Designing a nanobody against a Thauera acetyltransferase/hydrolase

This site poses a problem of mixed chemistry: a binder must cover an exposed tryptophan and several leucines and methionines while satisfying the serines, histidines and backbone groups among them.

The target is an acetyltransferase/hydrolase from Thauera, possibly one domain of it: MVAGAESVILFVHGLWMHGVVFSAHRRELRRMGRESRVFSWHSLLGSLDGAADDLAAHIAALGRRPLHLVGHSLGGCVVLNMLARHHPEGIGRVVLLGSPCCGSHAGERILRVPLLRGALGRVLPQWLARPLPEVPPGYEIGVVAGNRPVGMGRIVPGMEKPNDGMVTVAETRWPGARDHTVLPVTHMQMLWSRACLIQTLHFLDTGRFLRGGVRG

The starting nanobody is: QVQLVESGGGSVQAGGSLRLSCAASGSISGFGLVGWFRQAPGKEREGVAALVTSYGSTYYADSVKGRFTVSLDNAKNTVYLQMNSLKPEDTALYYCAALPPDPFGAAAGGGFFYWGQGTQVTVSA

Predicted starting complex, target first:
Amino acid sequence: MVAGAESVILFVHGLWMHGVVFSAHRRELRRMGRESRVFSWHSLLGSLDGAADDLAAHIAALGRRPLHLVGHSLGGCVVLNMLARHHPEGIGRVVLLGSPCCGSHAGERILRVPLLRGALGRVLPQWLARPLPEVPPGYEIGVVAGNRPVGMGRIVPGMEKPNDGMVTVAETRWPGARDHTVLPVTHMQMLWSRACLIQTLHFLDTGRFLRGGVRG
Amino acid sequence: QVQLVESGGGSVQAGGSLRLSCAASGSISGFGLVGWFRQAPGKEREGVAALVTSYGSTYYADSVKGRFTVSLDNAKNTVYLQMNSLKPEDTALYYCAALPPDPFGAAAGGGFFYWGQGTQVTVSA
């Protein structure tokens, strides 16, 4: 079992973001005596494989073992692709926060808007167009999903499902995940929710999420 | 509740310029993408220009490249569309639009765009 205080946590952000989005979690981790780092990458430049290769190189340059990985949204997809491509040694546990592992209805609809294709970069379209990567089974992966909708979703014509968070849960279900939990948070609240951080740390430390209270 | 309010529309002769403004009721830097769409009579709504707020990256429809510029003023919480060398084909109702900063992990029923009510641009030959 990987000890919490001696491990390093590497955060990987999603589309249209920088590593600073994890500042709230990283501040709380510092208060707890937990070391963390960020991998900042430009989500509009380069390819899915290129981002995975850059992440692998970053991990190798850190040289820290055990290294836990926490990916948010598209950042989790980059983590999964990196694990499948590189099989890095010294990885502790992996947590995916609201990552569209099994597709993204929202992503596919936005891609159909011609003006916006360039604004999404290449990573997301490449992830959606490919079969799920074959990640070695030895990596322990936990998934955190949110079921609290954003406010605009109630009035979008043509959306197939009610805005109750169930589709977000389905899209996050990585088939090889060791554990999965759902929290009453929006996608963006995962970046600062204390409940999200507590669940993340519990999985990183034990390989399981905390049970009780929030199961739906 | 987010509200977007456009202004700056009007009539102009071909070759002229107009500047559209879009003021947001919430922080505009809190959206992932902001932009402009337009709809001419009898036509479908089309994207004109977009800006990714975190990077400042801009995107334009081919029909407006080199003539239109989208920009963001965070201090005024306002998105602008500078339209130069206007053509009669640019005549349309122009809408400001915004996407939330993370459109991928939203619950399935989430909306893609916050929309304004539109401002009319008319370009006479």

All structures and binding outcomes here are computed, not measured. Numbering runs sequentially along each chain rather than by an antibody scheme. Changes are always in the binder, and the residues they touch belong to the target.

1. Could changing glycine 111 to phenylalanine and phenylalanine 112 to aspartate weaken binding? In CDR3, Gly111 grazes the target's Gly153, while Phe112 rests against Ala106, Arg109 and Ile110. Result: Unlikely; predicted binding stays similar, and the starting design remains the current lead. Phe111 takes over Ala106 and Ile110, while Asp112 lies by Met152 and Pro162. One ring apparently stands in for the other.

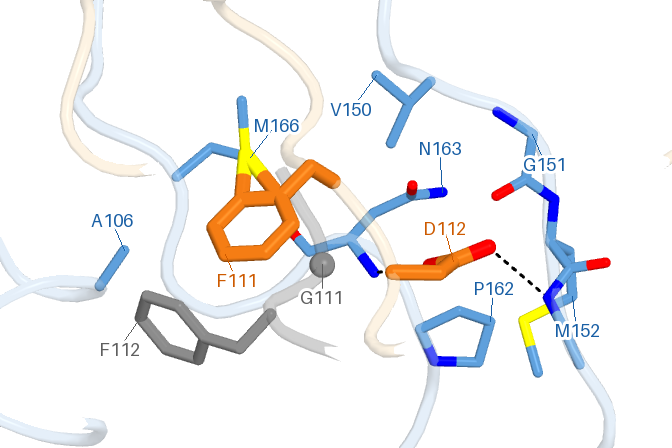
Positions 111 and 112 become phenylalanine and aspartate near target Ala106, Met152 and Pro162, with old side chains gray, new ones orange and target residues blue. Dashes in these pictures mark polar contacts in a single prediction; the description keeps to bonds found in a majority of the models.

2. Assume we change serine 57 to valine and leucine 99 to aspartate. Is binding predicted to drop? Ser57 in CDR2 brushes the target's Leu44, and Leu99 in CDR3 leans on Trp16. Result: Yes, sharply, and both are discarded. No reliable complex emerges. Burying a charge against tryptophan is a plausible cause, though the changes are not separated.

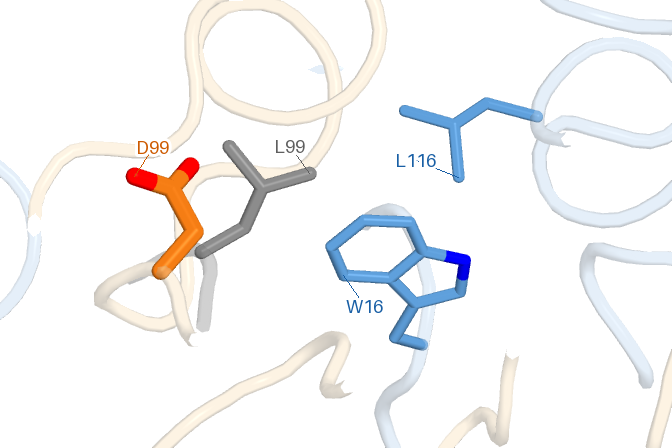
Leucine 99 to aspartate, overlaid on the earlier pose beside target Trp16 and Leu116.

3. How does changing tyrosine 55 to phenylalanine, alanine 106 to aspartate and glycine 111 to tyrosine alter the interaction? Tyr55 in CDR2 contacts the target's Trp16, His18, His42 and Leu44, and hydrogen-bonds to Ser43 and the backbones of Met17 and Ser43. The binder's Ala106 makes a backbone hydrogen bond to Thr168, and Gly111 skims Gly153. Result: The predicted interaction is greatly diminished, so the current lead stands. The binder has no dependable placement, perhaps because phenylalanine lacks tyrosine's hydrogen-bonding hydroxyl.

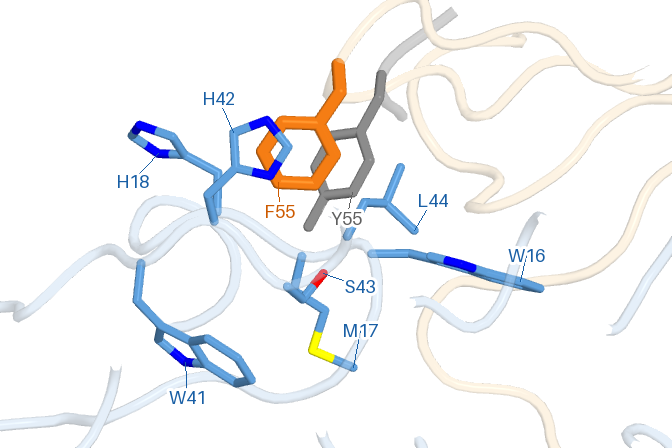
Tyrosine 55 to phenylalanine near target Trp16, His42 and Ser43.

4. Could changing tyrosine 59 to phenylalanine and phenylalanine 104 to leucine weaken binding? Tyr59 in CDR2 covers the target's Gly118 and Ala119, while Phe104 in CDR3 meets Leu15, Gly107, Leu120 and Leu124. Result: Unlikely; predicted binding strengthens, and this becomes the current lead. Phe59 keeps its partners and adds Leu44. Leu104 touches Pro100 and Leu124, and the binder's Pro103 now reaches Leu15. A purely nonpolar ring or a less crowded loop could explain the gain.

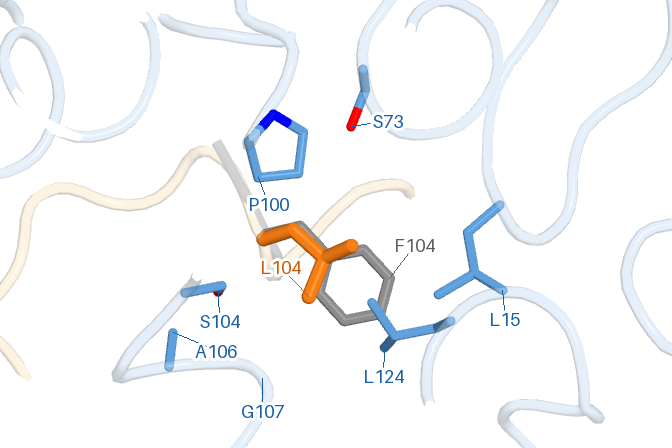
Phenylalanine 104 to leucine among target Leu15, Pro100 and Leu124.

5. Assume we change tyrosine 55 to serine, aspartate 102 to tyrosine and tyrosine 114 to tryptophan. Is binding predicted to drop? Tyr55 holds its network around the target's Ser43. In CDR3, Asp102 touches Met17 and hydrogen-bonds to Ser73 and His187, while Tyr114 lies against Gly153. Result: Yes, steeply, and none is kept. The complex cannot be modelled reliably. Serine is probably too short to replace Tyr55, and tyrosine may crowd the polar spot at 102.

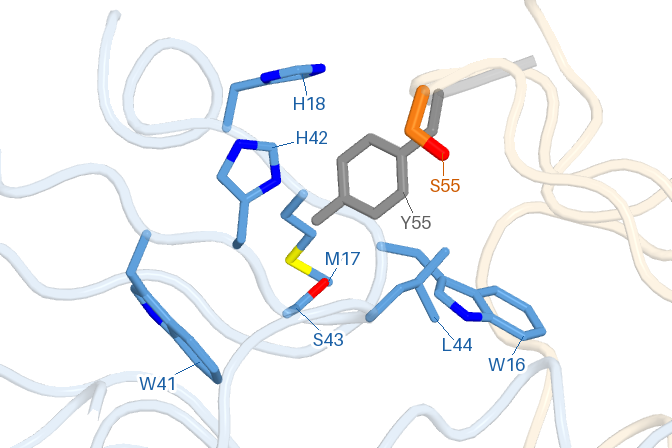
Tyrosine 55 to serine near target His18, Ser43 and Leu44.

6. How does changing leucine 33 to isoleucine and proline 103 to phenylalanine alter the interaction? Leu33 in CDR1 contacts the target's Trp16 and Leu116, and Pro103 in CDR3 contacts Leu15, Trp16 and Ile110. Result: The predicted interaction is diminished, and the current lead stays. The binder shifts, Ile33 loses Leu116, and Phe103 trades Leu15 for Met166. Asp102 loses its hydrogen bonds to Ser73 and His187, suggesting that the ring displaces the loop.

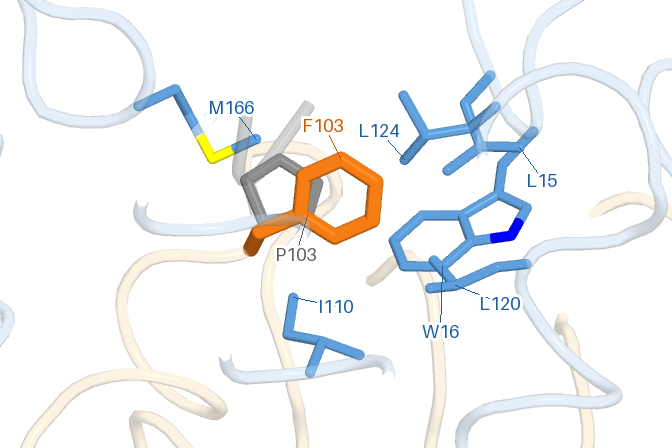
Proline 103 to phenylalanine near target Trp16, Ile110 and Met166.

7. Could changing leucine 33 to isoleucine, proline 101 to methionine and proline 103 to phenylalanine weaken binding? Leu33 and Pro103 flank the target's Trp16 as before, and Pro101 in CDR3 touches Met188. Result: Unlikely; binding is predicted to strengthen, making this the current lead. Met101 spans Trp16, Met17 and Met188. Phe103 nestles among Leu15, Trp16, Ala106, Ile110 and Leu120, and Ile33 meets Trp16, Leu116 and Ala119, although CDR2 loses hydrogen bonds to His18 and Met17. Only Met101 distinguishes this from step 6, so it makes the difference in this setting, perhaps by adding nonpolar contact and freeing the backbone to seat the ring.

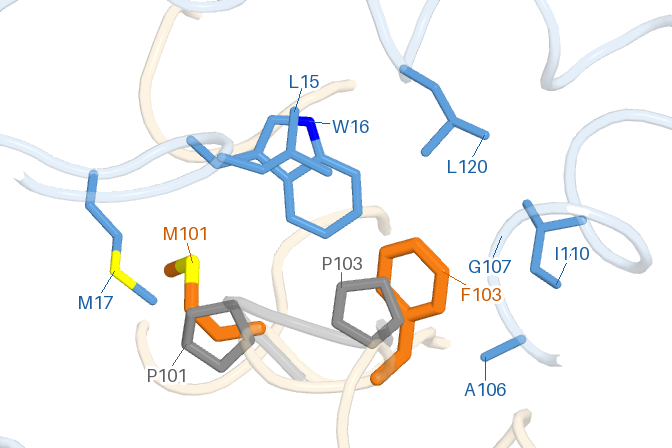
Prolines 101 and 103 become methionine and phenylalanine near target Trp16, Met17 and Ile110.

8. Assume we change leucine 104 to phenylalanine and glycine 105 to leucine. Is binding predicted to drop? Leu104 now only skirts target residues such as Ser73 and Leu124, while Gly105 shares a backbone hydrogen bond with Val150. Result: Yes, by a wide margin, and both are rejected. The binder moves, Phe104 meets Val150 and Gly165, and Leu105 touches Val156. Phe103 loses the target's Ala106. The starting design accommodates Phe104, so the trouble may be losing glycine or crowding two rings together.

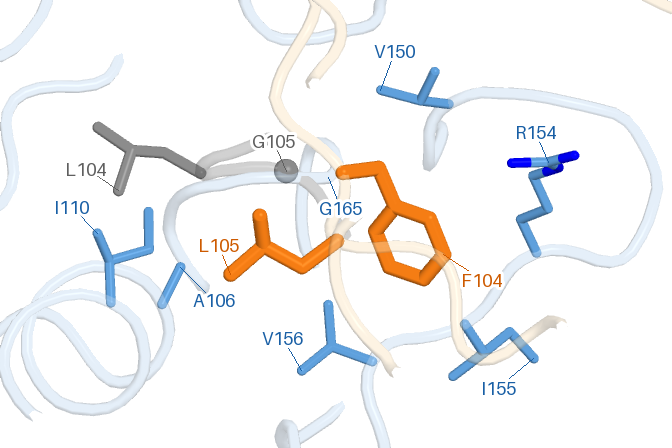
Positions 104 and 105 become phenylalanine and leucine near target Val150, Val156 and Gly165, with the old binder overlaid.

9. How does changing valine 52 to proline and phenylalanine 59 to tyrosine alter the interaction? Val52 in CDR2 sits among the target's Trp16, Leu44 and Ala119, and Phe59 covers Gly118 and Ala119. Result: The predicted interaction is much diminished, leaving the current lead in place. No convincing arrangement is found. Since Tyr59 is tolerated at the start, proline distorting CDR2 is the likelier cause.

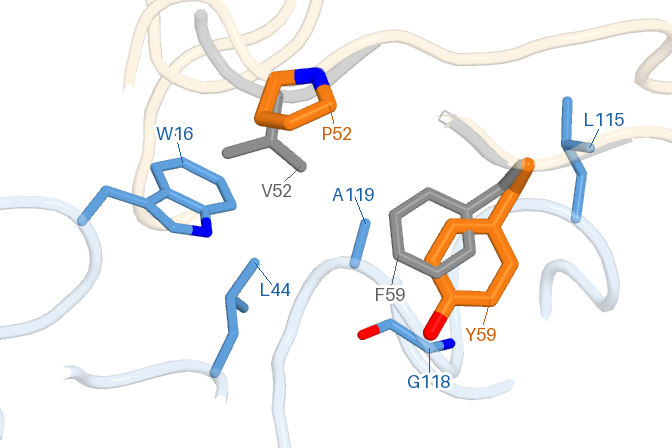
Valine 52 to proline and phenylalanine 59 to tyrosine, overlaid on the earlier pose near target Trp16, Leu44 and Ala119.

10. Could changing isoleucine 33 to tryptophan, tyrosine 55 to isoleucine and phenylalanine 113 to arginine weaken binding? Ile33 contacts the target's Trp16, Leu116 and Ala119, and Tyr55 hydrogen-bonds to Ser43. Phe113 in CDR3 touches Ile110 and Leu116, with a backbone hydrogen bond to Glu160. Result: Yes, predicted binding weakens severely, and all are dropped. The binder's position becomes uncertain. Added bulk, lost hydrogen bonds and a charge on a greasy surface could each contribute.

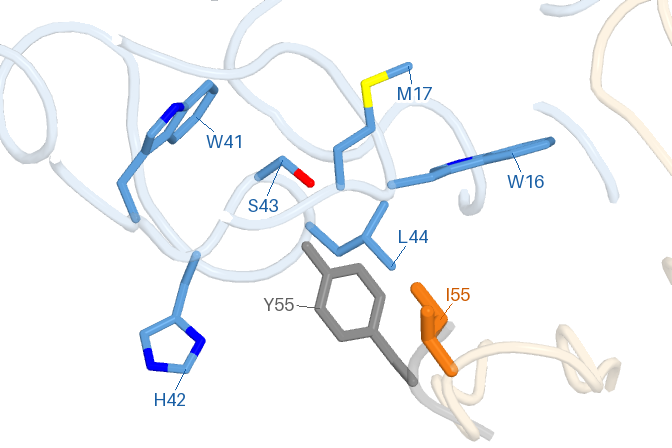
Tyrosine 55 to isoleucine near target Trp16, His42 and Ser43.

11. Assume we change glycine 32 to phenylalanine, isoleucine 33 to valine and phenylalanine 59 to asparagine. Is binding predicted to drop? Gly32 in CDR1 just reaches the target's Trp16, Ile33 bridges Trp16, Leu116 and Ala119, and Phe59 caps Gly118 and Ala119. Result: Yes, heavily, so the current lead holds. No trustworthy structure results. The new ring may crowd Trp16, while valine and asparagine offer less nonpolar surface.

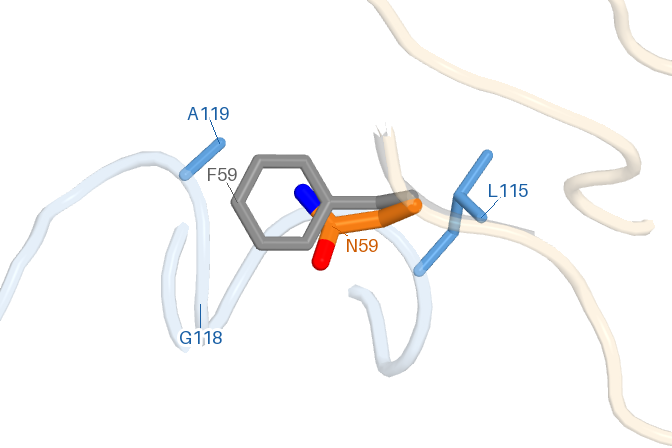
Phenylalanine 59 to asparagine, overlaid on the earlier pose near target Leu115, Gly118 and Ala119.

12. How does changing glycine 32 to isoleucine, isoleucine 33 to phenylalanine and serine 57 to lysine alter the interaction? Gly32 and Ser57 lightly touch the target's Trp16 and Leu44 respectively, and Ile33 contacts Trp16, Leu116 and Ala119. Result: The predicted interaction is strongly diminished, and none carries forward. Ile32 meets Trp16 and Met166, Phe33 adds Ile110, and Lys57 lies along Leu44. However, the binder shifts, with Val52 losing Leu44 and Asp102 losing contact with His187. The extra bulk seems to unseat existing contacts.

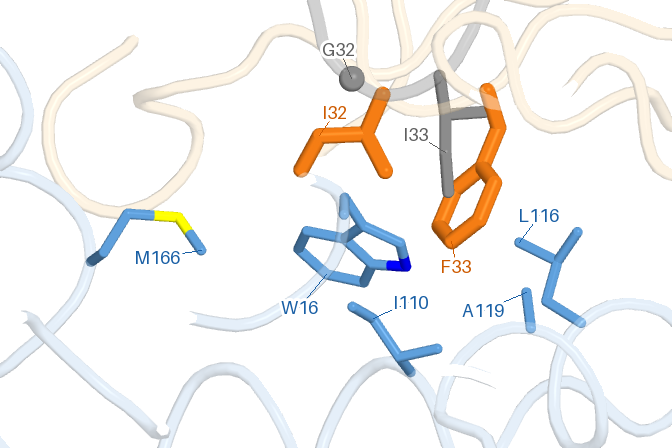
Positions 32 and 33 become isoleucine and phenylalanine near target Trp16, Ile110 and Met166.

13. Could changing glycine 109 to serine and phenylalanine 113 to leucine weaken binding? In CDR3, Gly109 shares a backbone hydrogen bond with the target's Asn163, while Phe113 touches Ile110 and Leu116 and hydrogen-bonds to Glu160 through its backbone. Result: Unlikely; predicted binding strengthens, and this becomes the current lead. Ser109 only grazes Met152, Pro162 and Asn163, and Leu113 keeps just Leu116. The binder's framework Phe37 gains Leu116, and Leu104 regains Leu124. Leucine may let its neighbors settle closer, but the contacts do not clearly explain the gain.

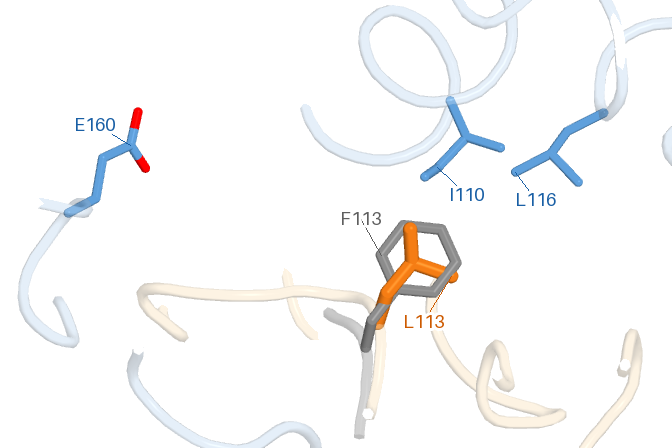
Phenylalanine 113 to leucine near target Ile110, Leu116 and Glu160.

14. Assume we change valine 52 to tyrosine and alanine 108 to glutamine. Is binding predicted to drop? Val52 fits among the target's Trp16, Leu44 and Ala119, and Ala108 in CDR3 rests on Asn163. Result: Yes, substantially, and neither is kept. The binder adopts a different pose. Tyr52 loses Ala119, while Gln108 contacts Arg154 and Ile155 and hydrogen-bonds to Arg109 and the Ile155 backbone. Either larger side chain could force the rearrangement.

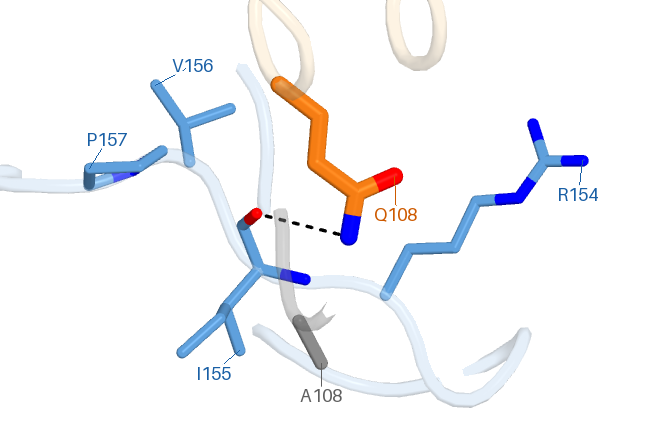
Alanine 108 to glutamine near target Arg154 and Ile155, with the old binder overlaid.

The best design carries the changes from steps 4, 7 and 13, and is predicted to bind far better than the start: QVQLVESGGGSVQAGGSLRLSCAASGSISGFGIVGWFRQAPGKEREGVAALVTSYGSTFYADSVKGRFTVSLDNAKNTVYLQMNSLKPEDTALYYCAALPMDFLGAAASGGFLYWGQGTQVTVSA

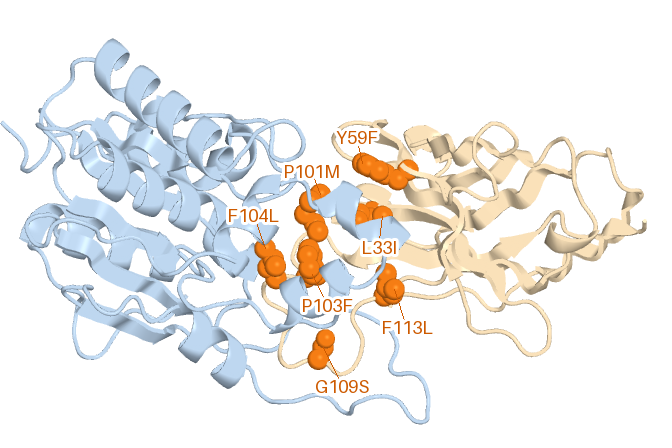
The final complex, with the target pale blue, the binder pale orange and changed side chains as orange spheres.

The predictions favor a close nonpolar wrap around the target's Trp16, supplied by the binder's Ile33, Val52, Leu99, Met101 and Phe103, with Phe103 helpful only in the company of Met101. They favor rings at binder positions 59, over Gly118 and Ala119, and 112, against the helix bearing Ile110. Phe37 and Leu113 cover the target's Leu116, and leucine suits position 104 beside Leu124. For polar contacts, they favor keeping the binder's Ser54 bonded to the Trp16 backbone, Tyr55 bonded to Ser43, and Asp102 near His187.

Because changes come in groups, the warnings are inferences. The predictions argue against replacing the binder's Tyr55, Val52 or Gly105, adding bulk at 32 and 33, or placing charges at 99 and 113. Extra contacts appear to help only when the binder stays seated.